# Antibody substitutions at the surface of a response regulator

The target was a response regulator transcription factor from Chitinophagaceae.

Target sequence: MKKVMIIEDDEAILDALSIIFTRAGYETSGFINGNFLLEGEFDIPDLFVIDKLLLGVDGLDICKYLKGLPATQHLPIIILSATPYLQEQVKRAGADGYLEKPFSNNNLLQLAEDLLNGTNRPLH

Starting antibody Fv, numbered sequentially along each chain: VH: EVKLEESGGGLVQPGRSMKLSCVASGFDFSFHKMNWVRQSPEKGLEWIAQIKSKYQNLETYYSDSVKGRFTISRDDSKSSVYLQMKNLRSEDMGIYYCTWAAVGESNWGQGTSVTVSS VL: DVVMTQTPLSLPVSLGDQASISCRSSQSLLKSNGKNSLHWYLQKPGQSPKLLIHRASERASGVPDRFSGSGSGTDFTLKISRVEAEDLGVYFCSQSLNGRWTFGGGTKLELK

Structure prediction before any mutation:
Amino acid sequence: MKKVMIIEDDEAILDALSIIFTRAGYETSGFINGNFLLEGEFDIPDLFVIDKLLLGVDGLDICKYLKGLPATQHLPIIILSATPYLQEQVKRAGADGYLEKPFSNNNLLQLAEDLLNGTNRPLH
Amino acid sequence: EVKLEESGGGLVQPGRSMKLSCVASGFDFSFHKMNWVRQSPEKGLEWIAQIKSKYQNLETYYSDSVKGRFTISRDDSKSSVYLQMKNLRSEDMGIYYCTWAAVGESNWGQGTSVTVSS
Amino acid sequence: DVVMTQTPLSLPVSLGDQASISCRSSQSLLKSNGKNSLHWYLQKPGQSPKLLIHRASERASGVPDRFSGSGSGTDFTLKISRVEAEDLGVYFCSQSLNGRWTFGGGTKLELK
Repeated sequence: MKKVMIIEDDEAILDALSIIFTRAGYETSGFINGNFLLEGEFDIPDLFVIDKLLLGVDGLDICKYLKGLPATQHLPIIILSATPYLQEQVKRAGADGYLEKPFSNNNLLQLAEDLLNGTNRPLH
Repeated sequence: EVKLEESGGGLVQPGRSMKLSCVASGFDFSFHKMNWVRQSPEKGLEWIAQIKSKYQNLETYYSDSVKGRFTISRDDSKSSVYLQMKNLRSEDMGIYYCTWAAVGESNWGQGTSVTVSS
Repeated sequence: DVVMTQTPLSLPVSLGDQASISCRSSQSLLKSNGKNSLHWYLQKPGQSPKLLIHRASERASGVPDRFSGSGSGTDFTLKISRVEAEDLGVYFCSQSLNGRWTFGGGTKLELK
């Protein structure tokens, strides 16, 4: 069973994302911010799904941090954003995927599957 | 490759002050909390102080043995962490390491020796 | 603070022997996520400590599989299935439960 860590400060969106991935057969862990990751002690998932706009550490800074950490640098990271035209910023942060809100559940799940199977193109 | 290099140790008389430095490379220093750990024959390995990243408001923490006498600080522009030691005692003698840890990772410098002797 | 007690203090071995080192904590190191905040280090002469095992049983990158960690709660063991010359040195356990690290007193693995 693949593990997905979801970081989203809107609890309703976090709950919806958790349901989407759980129903697709993932083990999910959801957090309202990513600050705990900077403590350096966390369970390593197979995939990160991180909202760009977060209270505390910004989603792109979390992405840069994870990509600079040996234990997580090769793991896929999807950035979610309500702000359009962030593809270049997301790419520079090292993210493997990007979805502009609103997005369909199927598009999110397909991107996740592609990244976990290594058939992905950056910045979907 | 991650590298941590301590400096500033040496011989110091009891009651005097000394400042240790640690320069980091091979990772994005600004994201990481940093620690000082000392090693002595009498007490073994002893955690001394921690400073959080700027994203964690640069919060500082100290062991009870040094609280009020030692100050940890950092300069992200120089990728450096410091330990200002005041009112040194003989029990502060040892090798001081700067270190950080993350999941599955632990990186220590070579250490700098502090000798407290009259 | 959490007190870490290691035994033995010295462990004389011959190359090829199996070695076993015990670590006991004054309180449980088991976190709510089911992982223990217990780590093992090796310090070779003239070197700084190097991580061998994190979270009781997970080998650090590049650590040979002859090293294994076990235990949970307050009692932990490090085993070396076949001691090699490069394994000689002082072994430390440590805990990181609340971010205030404490360390065992060390176990010196040395030739008979």

All structures and binding outcomes here were computed, with no experimental measurement behind them.

## Heavy CDR2 at target Leu38 and Glu39

The first mutant carried heavy S53A, and its predicted effect was to weaken binding greatly. Heavy Ser53 had only grazed target Leu38, yet with alanine there the antibody could not be placed reliably on the target. So slight a contact did not explain so large a loss. The serine hydroxyl may have helped to hold the loop in shape, although that was only an inference. Serine was kept.

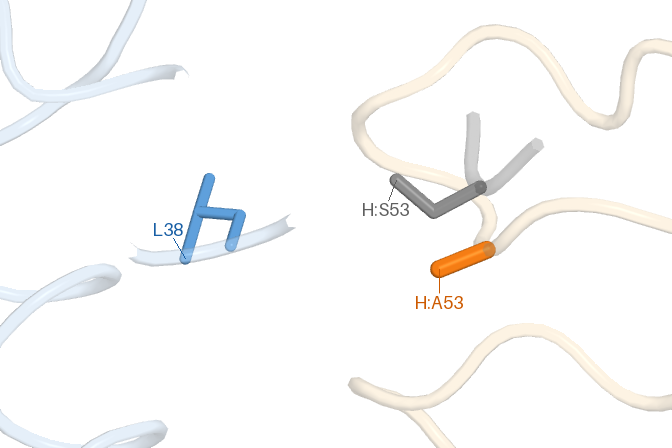
Heavy S53A beside target Leu38, with the old side chain in gray, the new one in orange and the target residue in blue. Here and below, any dashes link polar atoms that lie close in one sampled model; the text counts only contacts that most of the models share.

For heavy K52H, the prediction was far worse binding than the starting design. Heavy Lys52 had formed a salt bridge with target Glu39, while the histidine mutant gave no dependable model of the complex. Histidine is shorter than lysine and mostly uncharged at neutral pH, so it probably lacked both the reach and the charge to pair with that carboxylate. The starting design remained the best so far.

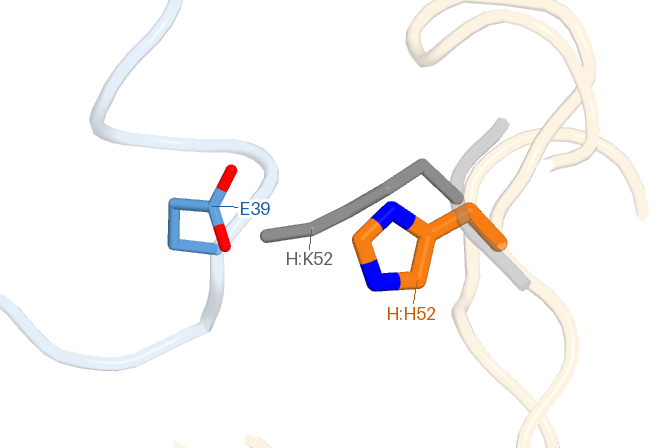
Heavy K52H shown with target Glu39.

## Heavy CDR3 and the light chain along the target's acidic loop

Following light N33P and light S96Y, made together, the complex showed essentially unchanged predicted binding. In CDR1, light Asn33 had brushed target Asp43, and proline made no lasting contact. In CDR3, light Ser96 had hydrogen-bonded to target Glu41, which the bulkier tyrosine only skimmed.

Elsewhere, light Ser37 gained a hydrogen bond to target Glu41 and light Arg55 gained one to the backbone of target Phe42, while heavy Ala102 stopped resting against target Leu69. These gains and losses may have offset each other. Neither substitution was carried forward.

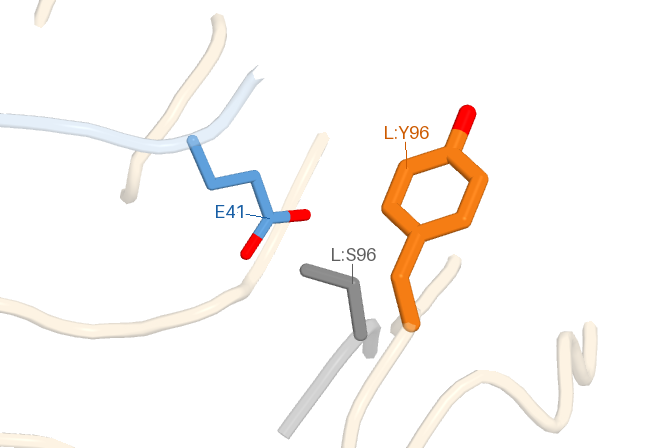
Light S96Y shown with target Glu41.

Once heavy V103L and heavy E105Y were in the sequence, predicted affinity was higher. Both lay in CDR3. Heavy Val103 had made a backbone-to-backbone hydrogen bond with target Gly40 and rested against target Glu41, Phe42 and Ile44. Leucine preserved all of this and added close contact with target Gly40 and Ala71. Heavy Tyr105 lay against target Pro70, as the glutamate had. Heavy Ala102 also settled against target Gly40, and heavy Gln56 lost its contact with target Leu38.

The longer leucine plausibly filled the nonpolar surface better, while tyrosine offered a ring to the proline and removed a negative charge near an acidic region. Neither substitution was tested alone, so the credit could not be divided. The double mutant became the best design so far.

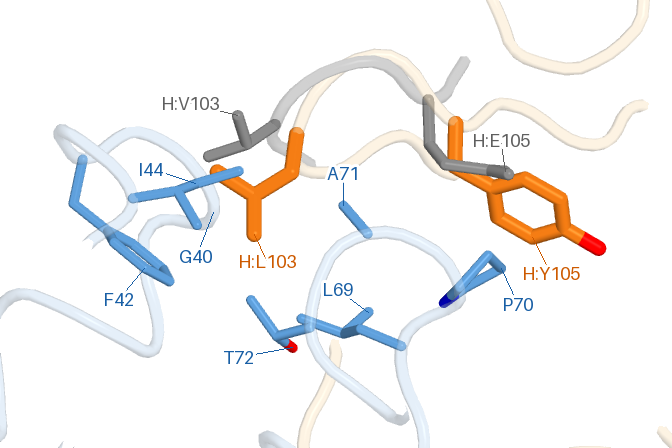
Heavy V103L and E105Y among target Gly40, Phe42, Ile44, Leu69, Pro70, Ala71 and Thr72.

What light R55T did to modelled binding was weaken it. Light Arg55, in CDR2, had paired with target Asp43 in the starting design, but in the best design so far it lay against target Glu41 and formed a salt bridge with it. Threonine held no steady contact with the target, and heavy Leu103 also lost its contact with target Glu41. A short, neutral side chain presumably could not replace a long, positive one beside these carboxylates. Arginine stayed.

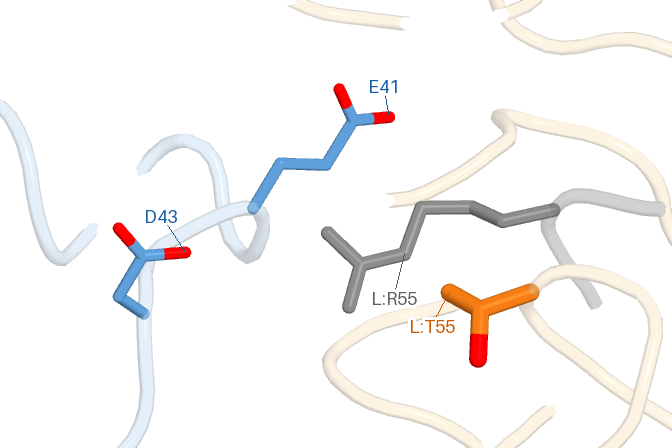
Light R55T shown with target Glu41 and Asp43.

For heavy A101R, the computed call was better binding. Heavy Ala101, in CDR3, had made no persistent contact, whereas arginine reached target Glu41 and formed a salt bridge. Light Arg55 gained a hydrogen bond to the backbone of target Phe42. In exchange, heavy Trp100 lost its contact with target Leu69, and heavy Ala102 loosened against target Gly40. The new charge pair appeared to outweigh the lost packing, and heavy Arg101 joined Leu103 and Tyr105 in the best design so far.

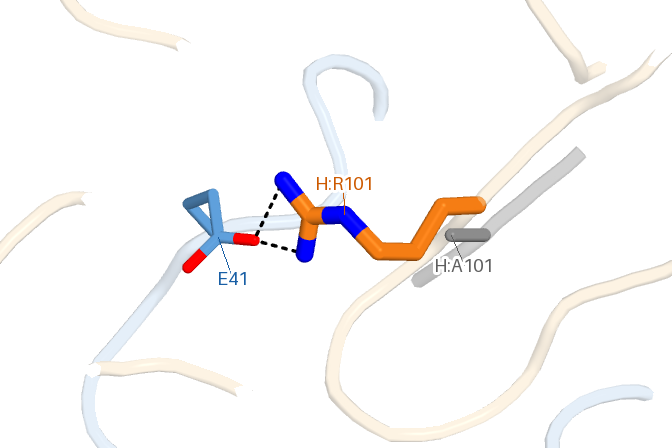
Heavy A101R shown with target Glu41.

Following heavy L103E, the complex showed severely impaired predicted binding. Glutamate retained the backbone hydrogen bond to target Gly40 and the contacts with target Gly40, Glu41 and Phe42, but it lost the contact that leucine had made with target Ile44. Heavy Tyr55 gained packing against target Asp61.

Most contacts thus survived, which suggested that the trouble lay in their chemistry. A carboxylate is costly to strip of water against nonpolar residues, and this one probably also faced repulsion from the acidic loop. Leucine was retained.

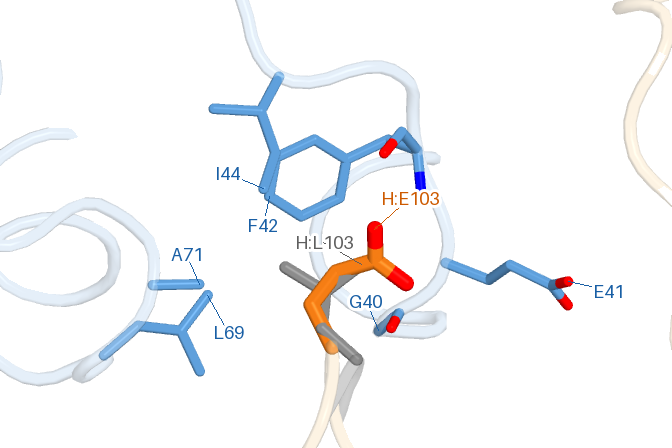
Heavy L103E among target Gly40, Glu41, Phe42, Ile44, Leu69 and Ala71.

## The surface around target Tyr65 and Leu69

With heavy F31I in the sequence, affinity was expected to be lower. Heavy Phe31, in CDR1, had lain along a target helix, against Asp61, Lys64 and Tyr65. Isoleucine instead met target Tyr65 and Gly68. Heavy His32 lost its contact with target Tyr65, and heavy Tyr55 lost both its contact with target Val57 and its hydrogen bond to target Asp61.

There were gains too: heavy Tyr55 leaned against target Asp61, heavy Tyr105 reached target Ala71, and light Arg55 formed a salt bridge with target Asp43. They evidently did not compensate. The broad aromatic ring probably covered the helix better than a smaller, branched side chain could, and phenylalanine was kept.

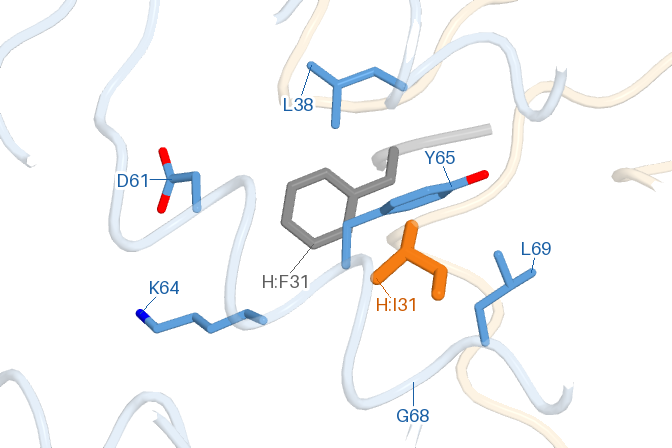
Heavy F31I among target Leu38, Asp61, Lys64, Tyr65, Gly68 and Leu69.

The predicted effect of heavy A102V was to strengthen binding. Heavy Ala102, in CDR3, had made only glancing contact with target Gly40, Tyr65 and Leu69, while valine sat firmly against target Gly40 and Leu69. Heavy Tyr105 gained contact with target Ala71, light Arg55 gained a salt bridge with target Asp43, and heavy Tyr55 exchanged its hydrogen bond to target Asp61 for packing.

Those secondary changes had also accompanied the unfavorable heavy F31I, so the likelier explanation was local: the extra methyl groups of valine filled a small gap. Heavy Val102 became part of the best design so far.

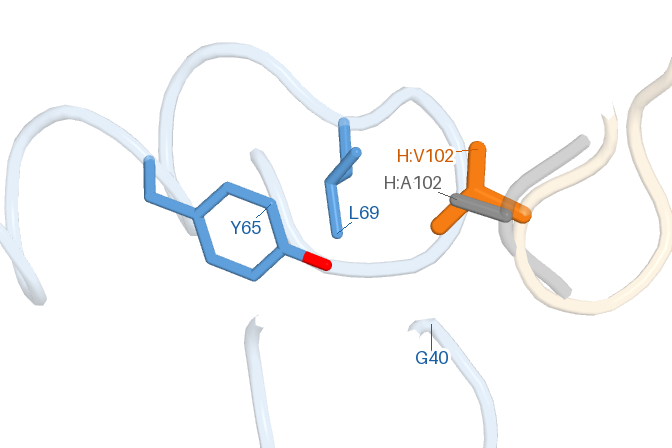
Heavy A102V shown with target Gly40, Tyr65 and Leu69.

## The rim and the center of the interface

For light R100K, the prediction was no real difference in binding. Neither arginine nor lysine at this CDR3 position held a steady contact with the target. The exchange preserved the positive charge and apparently disturbed nothing on which the interface depended. It was not adopted.

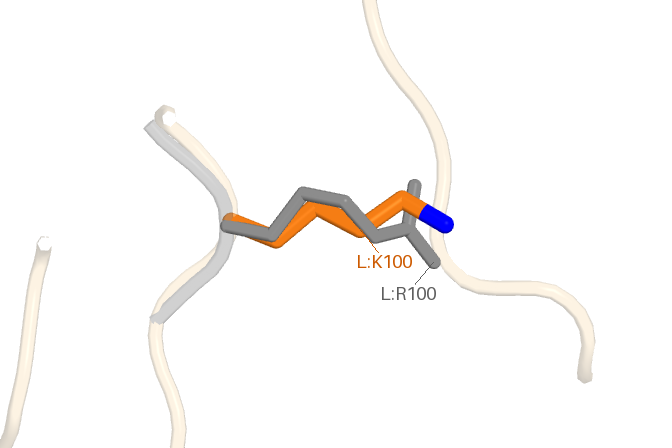
Light R100K, with no target residue close enough to be drawn.

Following heavy D28L, the modelled complex showed much poorer binding. Heavy Asp28, in CDR1, had made no lasting contact, and leucine only brushed target Lys64 and Gly68. The contacts did not account for the size of the loss. Aspartate may have supported the loop's conformation or attracted target Lys64 from a distance, and it was kept.

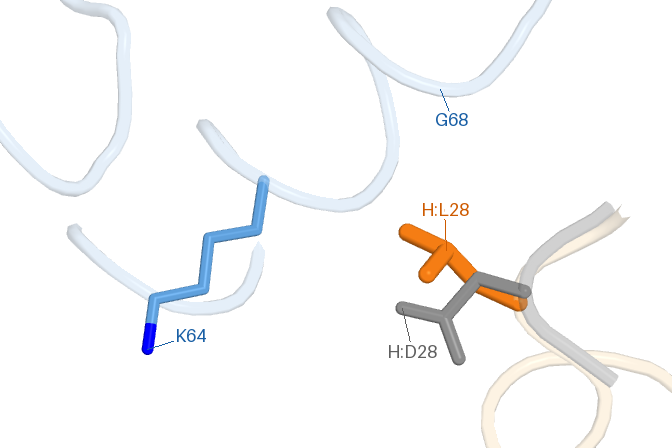
Heavy D28L shown with target Lys64 and Gly68.

Once light W101Q was in the sequence, computed affinity was about the same. Neither the tryptophan nor the glutamine in CDR3 engaged the target consistently. Light Arg55 lost its hydrogen bond to the backbone of target Phe42, which suggested that this bond contributed little. With no gain from the smaller polar residue, tryptophan stayed.

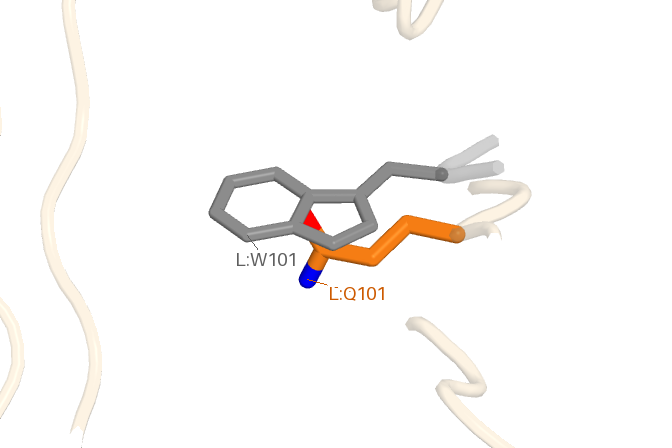
Light W101Q, with no target residue near enough to appear.

What heavy V102F did to predicted binding was weaken it sharply. Heavy Val102 had fitted against target Gly40 and Leu69, but with phenylalanine no trustworthy arrangement of the complex emerged. Taken together, the variants suggested a space of limited size, which alanine underfilled, valine suited and an aromatic ring overcrowded. Valine remained in the best design so far.

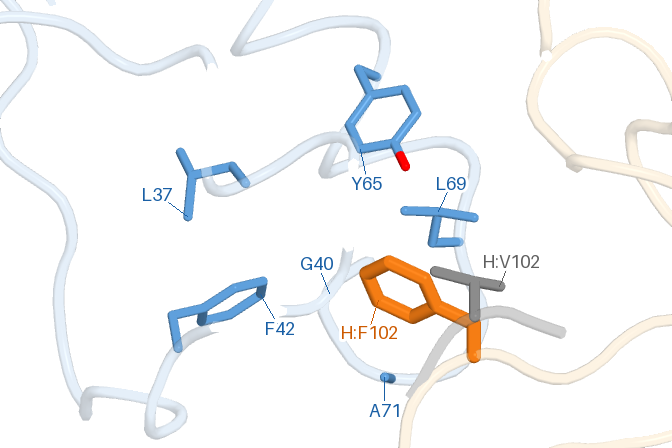
Heavy V102F among target Leu37, Gly40, Phe42, Tyr65, Leu69 and Ala71.

## The edges at heavy CDR1 and light CDR3

For heavy D28L combined with light G99N, the call was worse predicted binding. Neither original residue had held a steady contact. Heavy Leu28 again grazed target Lys64 and Gly68, and light Asn99 lightly touched target Glu39. Since heavy D28L had been damaging alone, it was the likely cause, although these faint contacts did not explain why the pair fared less badly. The double mutant was set aside.

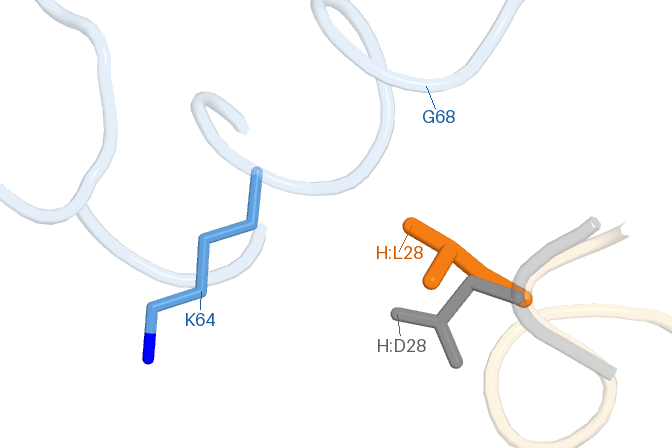
Heavy D28L beside target Lys64 and Gly68.

Following light G99N alone, the complex showed about the same predicted binding as the best design so far. Where glycine had made no steady contact, asparagine again just reached target Glu39, and light Arg55 lost its hydrogen bond to the backbone of target Phe42. This result supported the inference that heavy D28L had caused the loss in the double mutant. Glycine was retained.

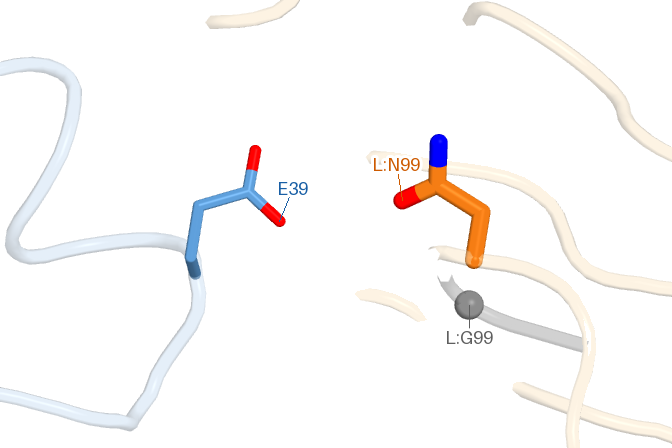
Light G99N shown with target Glu39.

With light S96T in the sequence, expected affinity was essentially unchanged. Light Ser96 had hydrogen-bonded to target Glu41 in the starting design, but by this stage it had no persistent contact, and threonine made none either. Together with the earlier mutant containing tyrosine here, this suggested a tolerant position. Serine stayed.

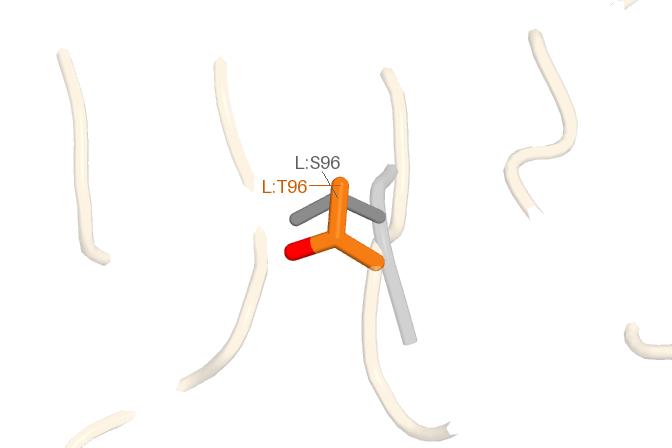
Light S96T, with no target residue close enough to be shown.

## The whole interface

The best design overall carried heavy A101R, A102V, V103L and E105Y, all in CDR3, with the light chain unchanged. It was predicted to bind far better than the starting design, and its interface was modelled with confidence.

Final design: VH: EVKLEESGGGLVQPGRSMKLSCVASGFDFSFHKMNWVRQSPEKGLEWIAQIKSKYQNLETYYSDSVKGRFTISRDDSKSSVYLQMKNLRSEDMGIYYCTWRVLGYSNWGQGTSVTVSS VL: DVVMTQTPLSLPVSLGDQASISCRSSQSLLKSNGKNSLHWYLQKPGQSPKLLIHRASERASGVPDRFSGSGSGTDFTLKISRVEAEDLGVYFCSQSLNGRWTFGGGTKLELK

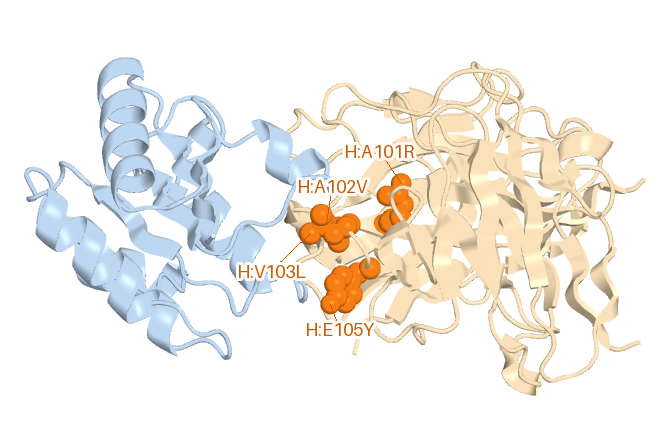
The whole final complex, with the target in pale blue, the binder in pale orange and the side chains that differ from the start as orange spheres.

Against this target, the predictions favored long, positively charged side chains facing the acidic residues. Heavy Lys33 and Lys52 paired with target Glu39, supported by a hydrogen bond from heavy Gln56. Heavy Arg101 paired with target Glu41, and light Arg55 with target Glu41 and Asp43.

They also favored well-fitted nonpolar packing beside those charges. This meant a compact valine at heavy 102 against target Gly40 and Leu69, and an aromatic ring at heavy 31 along the helix bearing target Tyr65. Heavy Leu103 and Tyr105 were favored as a pair, with the leucine against target Phe42 and Ile44, its backbone bonded to target Gly40, and the tyrosine over target Pro70 and Ala71. Heavy His32 and Tyr55 completed the packing, although, like heavy Lys33 and Gln56, they were never varied.

The predictions argued against replacing the long positive side chains at heavy 52 or light 55, placing a negative charge at heavy 103, crowding heavy 102 with a ring, or trading the ring at heavy 31 for isoleucine. The substitutions tried in light CDR3 offered no predicted gain. Keeping heavy Asp28 and Ser53 was strongly favored despite their scant contact with the target, so a residue's distance from the interface did not by itself make it safe to change.